# Shaping a nanobody to the loops and helices of HdeA

A lone tryptophan sits in a loop of HdeA, a bacterial acid stress chaperone. Such a residue offers a partner both a broad ring to lie against and an NH group for hydrogen bonding.

The target sequence is: MKYLIMLLSLAALSLPAAAADQNSADEMEIFTDNAENCIHFAGEWDVSLPADQKKDIKKALDETCPPAKEQQKVLREKYRNDPDMLAKINEFDLGQ

The starting nanobody is: QVQLQESGGGLVQAGGSLRLSCAASGRTSSIQNMGWYRQAPGKEREFVATINRGGSTNYADSVKGRFTISRDNAKNTVYLQMNSLKPEDTAVYYCAATTLEFDGGSTTATFEDYWGQGTQVTVSS

In silico complex, binder last:
């Protein structure tokens, strides 16, 4: 029974496809993580926060927002002919 | 640059209501957060309420259940509905906004705070 599943040497034929799917999932996950963190820390900012807390939030913004904006630009171009993927990319409002 | 203009302040008896408005103009697309702060004579400015770009709100404990912040994105205007007002709510109320921008290949965020000129709220006993 499990050895008929070893005709999943089909699995050898699908490993490149699985690896390619995993690479696309990895890049979207990295972008999504950066974009979510960027939006989160932007929302944490309050004009009345102590300076040291503002400094910590600024550091988190600098680590996540510029990478997310660059990744969003790259992914929009890469998937410009893929409306479903563009919808996922464009869910994140990273400002101008 | 963002400009903020408060309105709606005035004199009201305890238990009454007021609605403050804050209209934003200029580069409003960069606004991440808007909020209300207040300063009574001889005291430090204190947080009242904020609303972020996604609509999430936060309130000072002293105003929870009595005050409601809301936003009209089409008008770039934030409101503070103040109910069950107390003499302790007497203060100058300031609108504030924070912008976040990433210009021309920048590897850092530009984060700027803007304040309105304030509107007086006086609650008489």
């Amino acid at each position: 029974m499990k050895y008929l599943i070893m005709l999943l040497s089909l699995a050898a034929l699908s490993l490149p496809a699985a690896a390619a799917d995993q690479n696309s999932a990895d890049e979207m996950e990295i972008f999504t993580d950066n974009a979510e963190n960027c939006i989160h820390f932007a929302g944490e900012w309050d004009v009345s926060l102590p300076a040291d807390q503002k400094k910590d939030i600024k550091k988190a913004l600098d680590e996540t927002c510029p990478p997310a904006k660059e990744q969003q630009k790259v992914l929009r171009e890469k998937y410009r002919n893929d409306p479903d993927m563009l919808a996922k990319i464009n869910e994140f409002d990273l400002g101008q | 640059q963002v400009q903020l203009q408060e309105s709606g302040g005035g004199l009201v008896q305890a238990g009454g209501s007021l609605r403050l408005s804050c209209a934003a103009s200029g580069r409003t697309s960069s606004i991440q957060n808007m909020g209300w702060y207040r300063q009574a004579p001889g005291k430090e400015r204190e947080f009242v309420a904020t609303i972020n770009r996604g609509g999430s709100t936060n309130y000072a404990d002293s105003v929870k259940g009595r005050f409601t912040i809301s936003r009209d994105n089409a008008k770039n205007t934030v409101y503070l509905q103040m109910n069950s007002l107390k003499p302790e709510d007497t203060a100058v109320y300031y609108c504030a906004a924070t912008t976040l921008e990433f210009d021309g290949g920048s590897t850092t965020a530009t984060f700027e705070d803007y304040w309105g000129q304030g509107t007086q709220v006086t609650v008489s006993s």

Every structure and outcome here is computed, and no experiment supports the statements about binding. Residues are numbered sequentially along each chain, without an antibody numbering scheme. Each trial alters the running best, initially the starting nanobody, which has no reliably modelled position on the target.

## The CDR3 loop

Trial 1 makes T98I in the binder's CDR3, and predicted binding is weaker. Isoleucine keeps threonine's branched shape but lacks its hydroxyl. Neither design can be placed on HdeA with confidence, so contacts cannot explain the difference. The starting design stays.

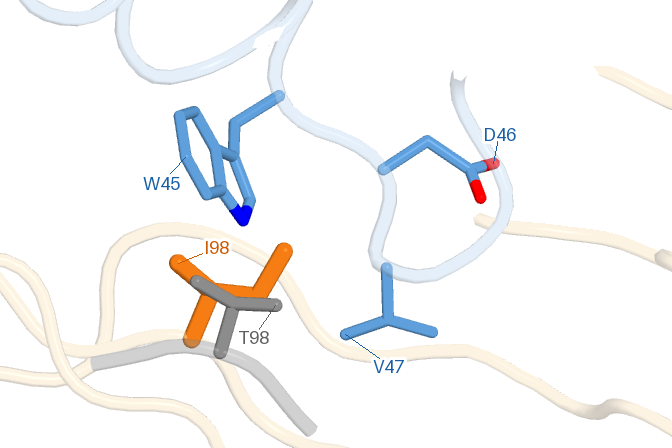
T98I is shown with the old side chain in gray, the new one in orange, and target W45, D46 and V47 in blue. These views use one predicted model apiece and draw its polar contacts as dashes; the text goes by what most predictions agree on, which may be fewer bonds.

Trial 2 introduces F102Y+A109V, both in CDR3, and predicted binding becomes much stronger. A defined interface appears. Binder Y102 rests against target C65, P66, K69 and L94, and hydrogen-bonds to the L94 backbone. Binder V109 lies against K58 and P66 in a helical stretch of the target, while its backbone hydrogen-bonds to K58 and D62. The added hydroxyl and the larger nonpolar side chain plausibly help seat the loop, though this trial cannot separate their effects. Both substitutions enter the running best.

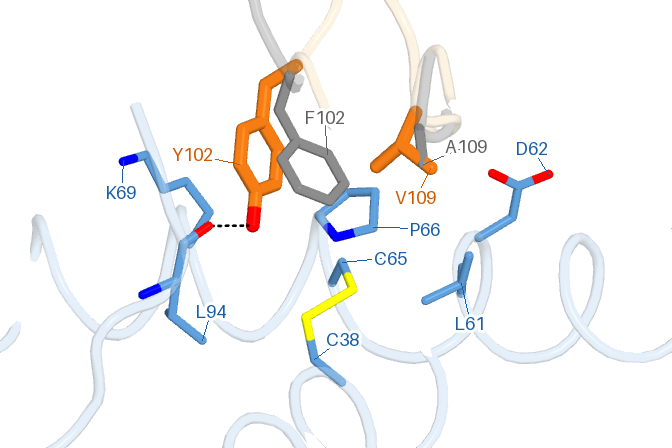
F102Y+A109V is shown with target residues including D62, C65, P66, K69 and L94.

With Y102L+T108R in CDR3, trial 3 gives much weaker predicted binding. Binder L102 still reaches target P66 and K69, but loses C65 and L94, including the backbone hydrogen bond. Binder R108 keeps threonine's contact with target D62 and adds a salt bridge to it, yet also brings its positive charge near target K58. The missing tyrosine, the charge repulsion or both could be responsible, and the pair is dropped.

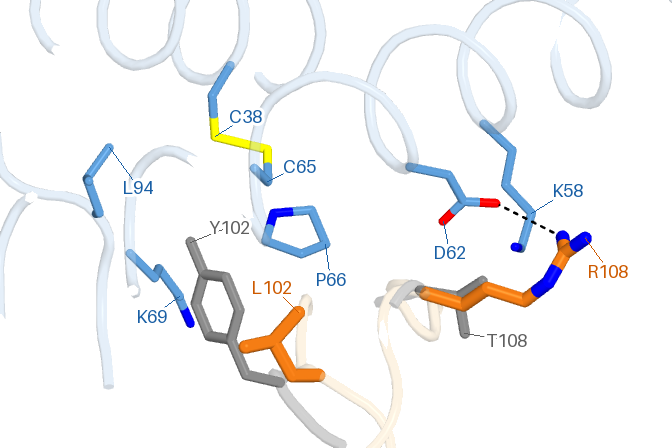
Y102L+T108R appears beside target K58, D62, P66, K69 and L94.

## Contacts across the CDRs

Trial 4 places S29Q+N33Y in CDR1, and predicted binding is far weaker. In the running best, binder S29 only grazes target Q96, whereas binder N33 hydrogen-bonds to the backbone of target A42 and W45. The variant has no dependable placement. A bulky tyrosine probably cannot reproduce the bonds of a short amide, although a contribution from S29Q cannot be excluded. Neither substitution is kept.

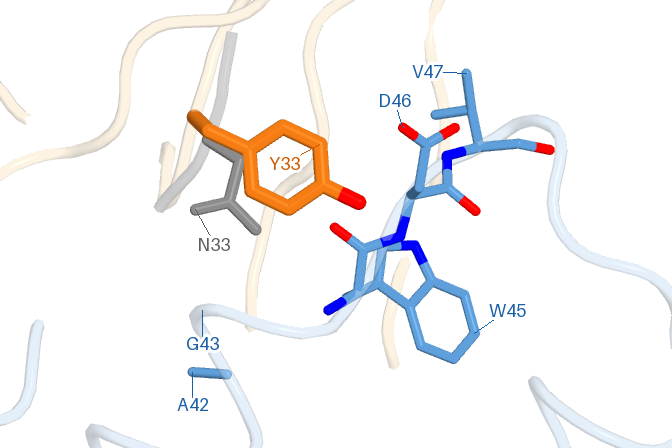
N33Y is shown with target A42, G43, W45, D46 and V47.

Predicted binding is also much weaker in trial 5, which combines R53K+V109W. Binder R53, in CDR2, ordinarily forms a salt bridge with target D93, while binder V109 sits against the target helix. After the change, the complex cannot be modelled reliably. Lysine preserves the charge with a shorter reach, and tryptophan demands far more room than valine, so either might unsettle the fit. The running best stands.

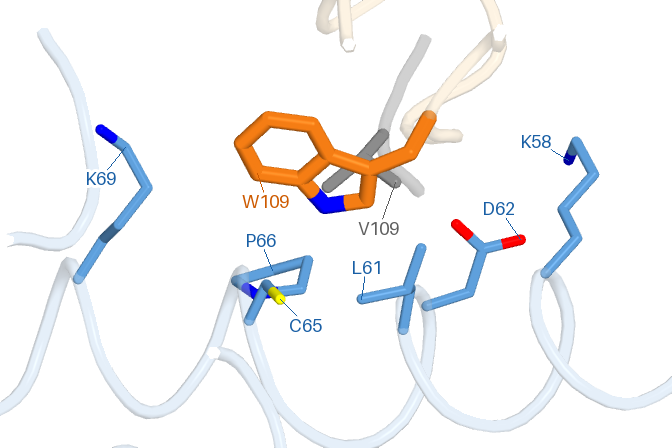
V109W appears with target K58, L61, D62, C65, P66 and K69.

Trial 6, T107L+D113T in CDR3, leaves predicted binding weaker. Binder position 107 only skims target D62 and P66 with either side chain. Binder D113 is more deeply involved: it contacts target W45 and V47, hydrogen-bonds to W45 and forms a salt bridge with K54. Neutral threonine retains only the V47 contact. Some packing is gained and some lost elsewhere, and binder N33 gives up its bond to target A42. Losing the aspartate's polar interactions is the likeliest cost, though it is not tested alone. The pair is set aside.

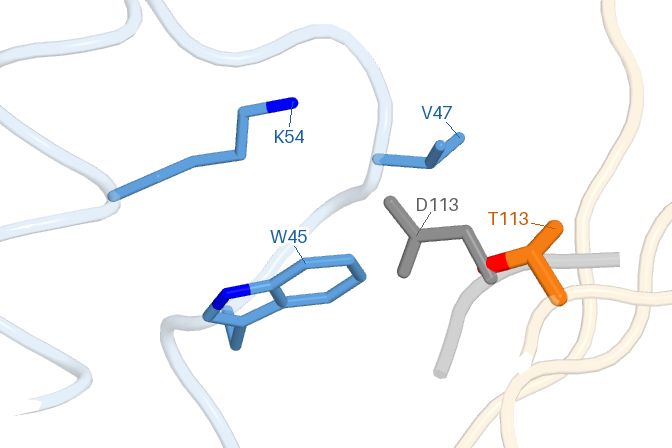
D113T is shown beside target W45, V47 and K54.

In trial 7, T98F+L100I makes predicted binding much weaker. Within CDR3 of the running best, T98 leans on target W45, and L100 lightly brushes target A42, L61, C65 and L94. The variant has no trustworthy pose and is discarded. Together with T98I, this suggests that a larger, wholly nonpolar residue is unsuited to position 98, although the shifted branch at 100 may also matter.

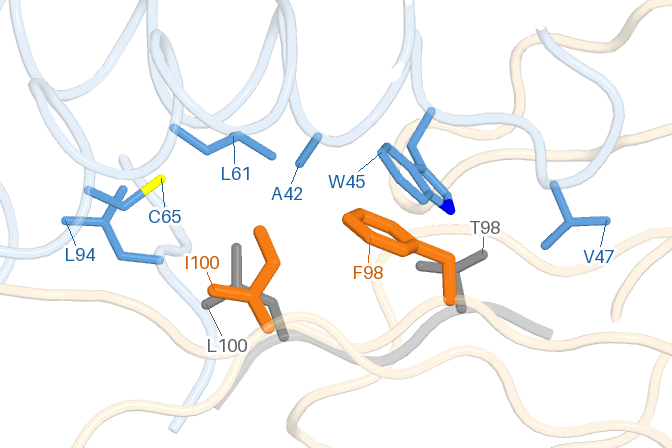
T98F+L100I appears among target A42, W45, V47, L61, C65 and L94.

## The helical face and the target's C-terminal tail

Trial 8 tests T107F+V109Y, with far weaker predicted binding as the result. Binder F107 remains as marginal as threonine. Binder Y109 keeps the backbone hydrogen bonds, but its packing moves from target K58 to L61 and C65, with P66 retained. Meanwhile binder Y102 loses target C65 and its bond to L94, and framework Y37 loses its packing against target D46. One reading is that a large ring at 109 competes with Y102 for space. Neither substitution carries forward.

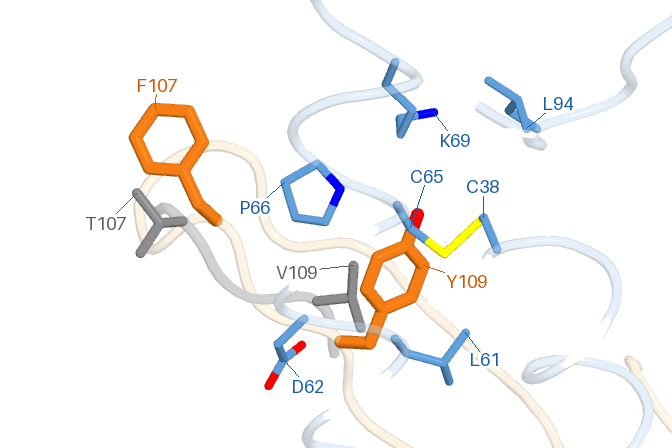
T107F+V109Y is shown with target residues including L61, D62, C65, P66 and L94.

R53Q alone, in trial 9, makes predicted binding much weaker. The salt bridge from CDR2 to target D93 gives way to a glancing contact, and binder N33 loses its hydrogen bond to the backbone of target W45. Glutamine is polar but shorter and uncharged, which suggests that this spot on the tail needs arginine's charge, reach or both. R53 stays.

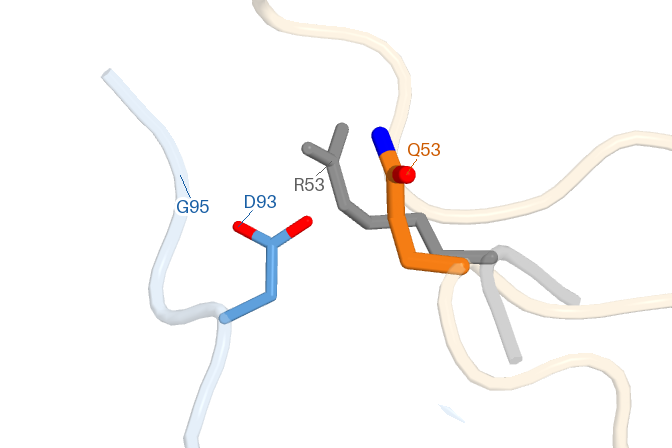
R53Q appears beside target D93 and G95.

Trial 10 makes V109L, and predicted binding is weaker. Leucine contacts target L61 and C65 in place of K58 and P66, and the backbone hydrogen bond to D62 disappears. Nearby, binder T108, F111 and D113 lose packing against target D62, A42 and W45, respectively. Even one extra carbon seems enough to shift the loop, consistent with the trials containing tryptophan or tyrosine here. Valine is retained.

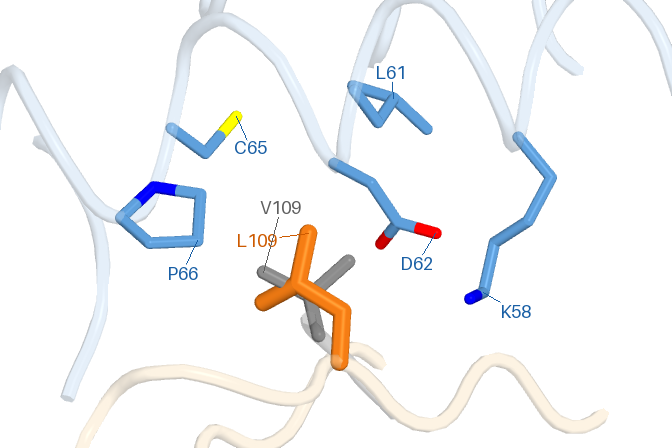
V109L is shown with target K58, L61, D62, C65 and P66.

The reversion Y102F in trial 11 yields weaker predicted binding. Phenylalanine preserves the packing against target C65, P66, K69 and L94, and even adds contact with C38 and a bond from its own backbone to K69. Without a hydroxyl, however, it loses the bond to the L94 backbone, which probably explains the preference for tyrosine. Y102 stays. This variant differs from the start only by A109V, so that substitution is enough to give a defined pose in the model.

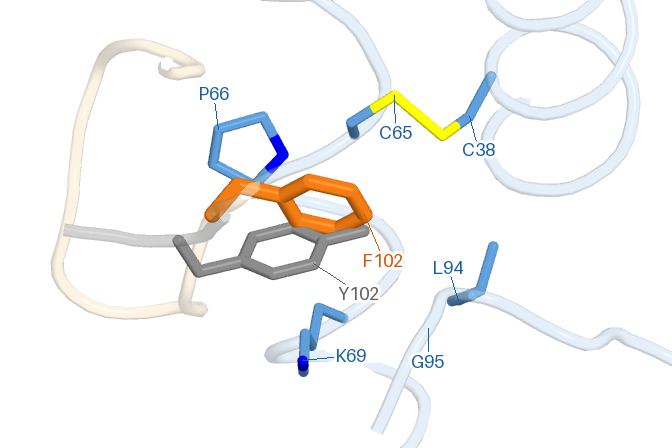
Y102F appears with target C38, C65, P66, K69, L94 and G95.

## The surface between W45 and the helix, and its surroundings

Trial 12 brings T108R+F111P into CDR3, and predicted binding is stronger. Binder R108 touches target D62 as threonine does, this time without a salt bridge. Binder P111 keeps phenylalanine's contacts with target W45, K58 and L61 but gives up A42, while binder V109 shifts its packing from target K58 to L61. A smaller residue may fit more comfortably between the tryptophan and the helix, but neither substitution can be credited alone. Both join the running best.

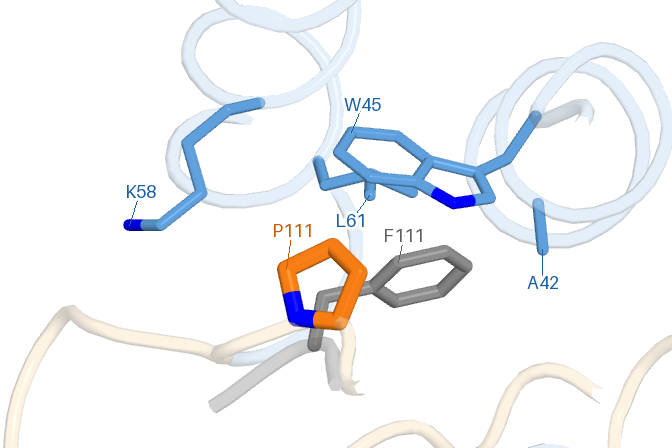
F111P is shown with target A42, W45, K58 and L61.

After R108K in trial 13, predicted binding is essentially unchanged. Lysine lies against target D62 just as arginine does, and binder Q32 gains contact with target A42. These long, positive side chains appear interchangeable here, and the running best keeps R108.

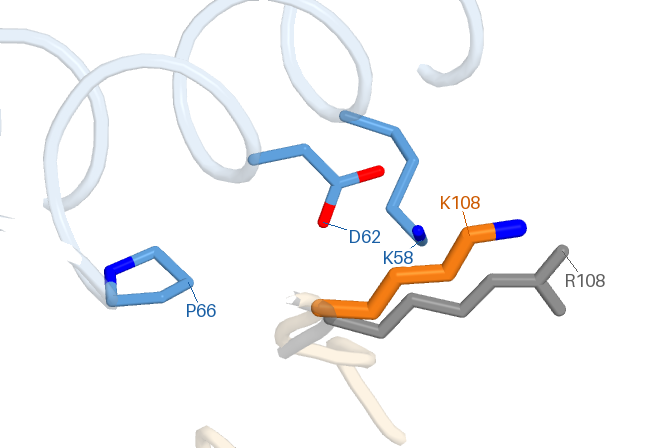
R108K appears beside target K58, D62 and P66.

Trial 14 removes the side chain with R108G, and predicted binding holds about level. Glycine makes only faint contact with target D62 and P66, while binder L100 picks up target A42. Position 108 thus seems to need neither charge nor bulk, despite its acidic neighbour. This points toward F111P as the source of the gain in trial 12, although removing threonine could also have helped. R108 remains in place.

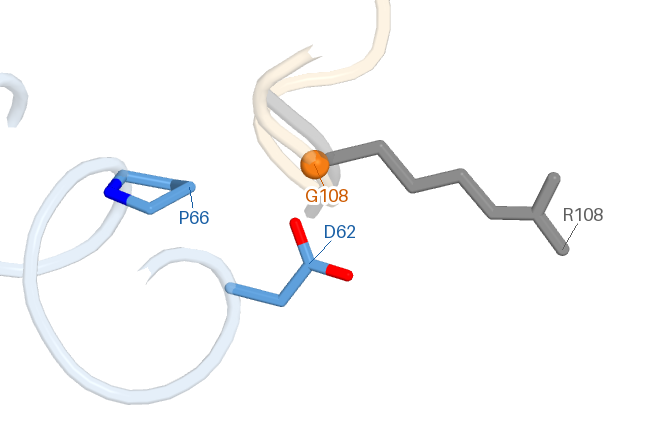
R108G is shown with target D62 and P66.

Trial 15 pairs R27L+Y102L, and predicted binding comes out weaker. In CDR1, the slight contact between binder R27 and target Q96 fades with leucine. In the current running best, Y102 touches target C65, P66, K69 and Q96 and bonds to the L94 backbone, whereas L102 keeps only P66 and K69. New contacts from binder Q32 and L100 to target A42 do not compensate. Loss of the ring and hydroxyl is the likelier cause, in line with trials 3 and 11, though R27L may contribute. Both substitutions are dropped.

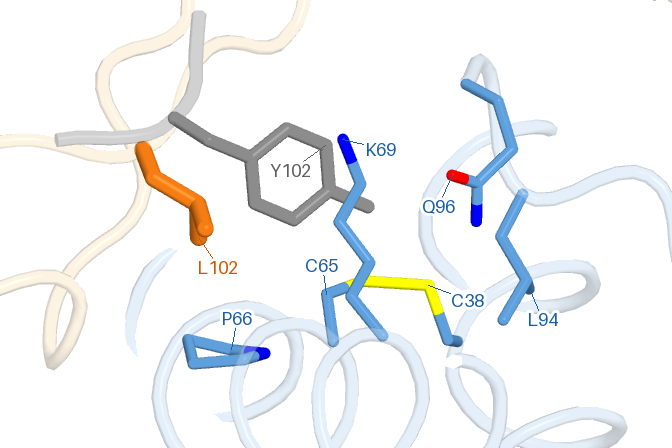
Y102L appears with target C38, C65, P66, K69, L94 and Q96.

With P111I, trial 16 produces stronger predicted binding. Isoleucine keeps target W45 and K58 but no longer contacts L61. The gains lie elsewhere in CDR3: binder L100 takes up target L61, Y102 regains packing against L94, and V109 returns to K58. Isoleucine is less bulky than phenylalanine and constrains the backbone less than proline, so it may cover W45 while letting the rest of the loop settle. This variant becomes the running best.

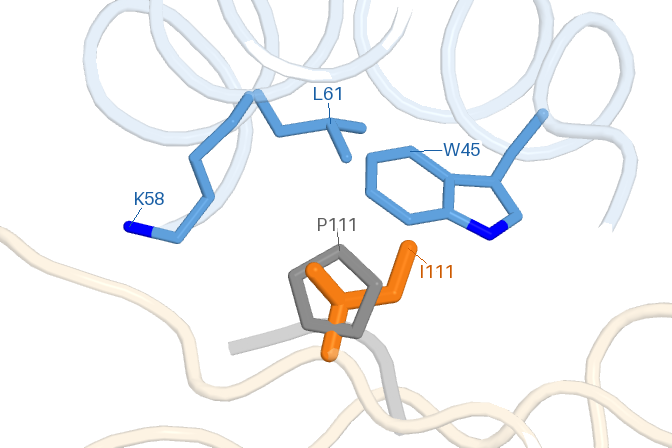
P111I is shown beside target W45, K58 and L61.

## The whole interface

The best design overall carries F102Y+T108R+A109V+F111I. Its interface is modelled with confidence, and its predicted binding is much stronger than that of the start.

Its sequence is: QVQLQESGGGLVQAGGSLRLSCAASGRTSSIQNMGWYRQAPGKEREFVATINRGGSTNYADSVKGRFTISRDNAKNTVYLQMNSLKPEDTAVYYCAATTLEYDGGSTRVTIEDYWGQGTQVTVSS

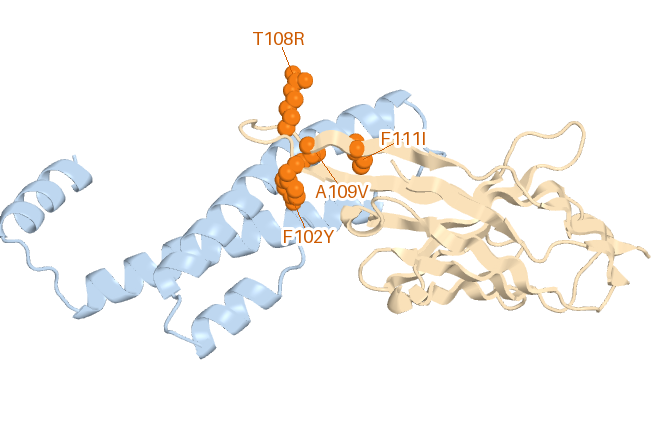
The whole final complex is shown with the target in pale blue, the binder in pale orange, and the side chains that differ from the start as orange spheres.

The predictions favor a binder that joins the target's W45 loop, helical face and C-terminal tail. The clearest preferences are for tyrosine at binder position 102, to span helix and tail and bond to the L94 backbone; compact valine at 109, where the binder's backbone meets target K58 and D62; and aliphatic isoleucine at 111, against W45 and K58. Arginine at 53 is strongly favored over neutral glutamine opposite target D93.

Around target W45, the predictions favor small polar residues: binder T98 against the ring, N33 for the backbone, and acidic D113 for W45 and nearby K54. The evidence for N33 and D113 comes only from paired substitutions. Binder Y37, A96 and W115 also cover target V47, but their alternatives are untested, while position 108 accepts arginine, lysine or glycine about equally. On these predictions, the changes to avoid are larger side chains at 98 or 109, loss of the hydroxyl or ring at 102, and removal of the binder's charged partners for target D93 and, less certainly, K54.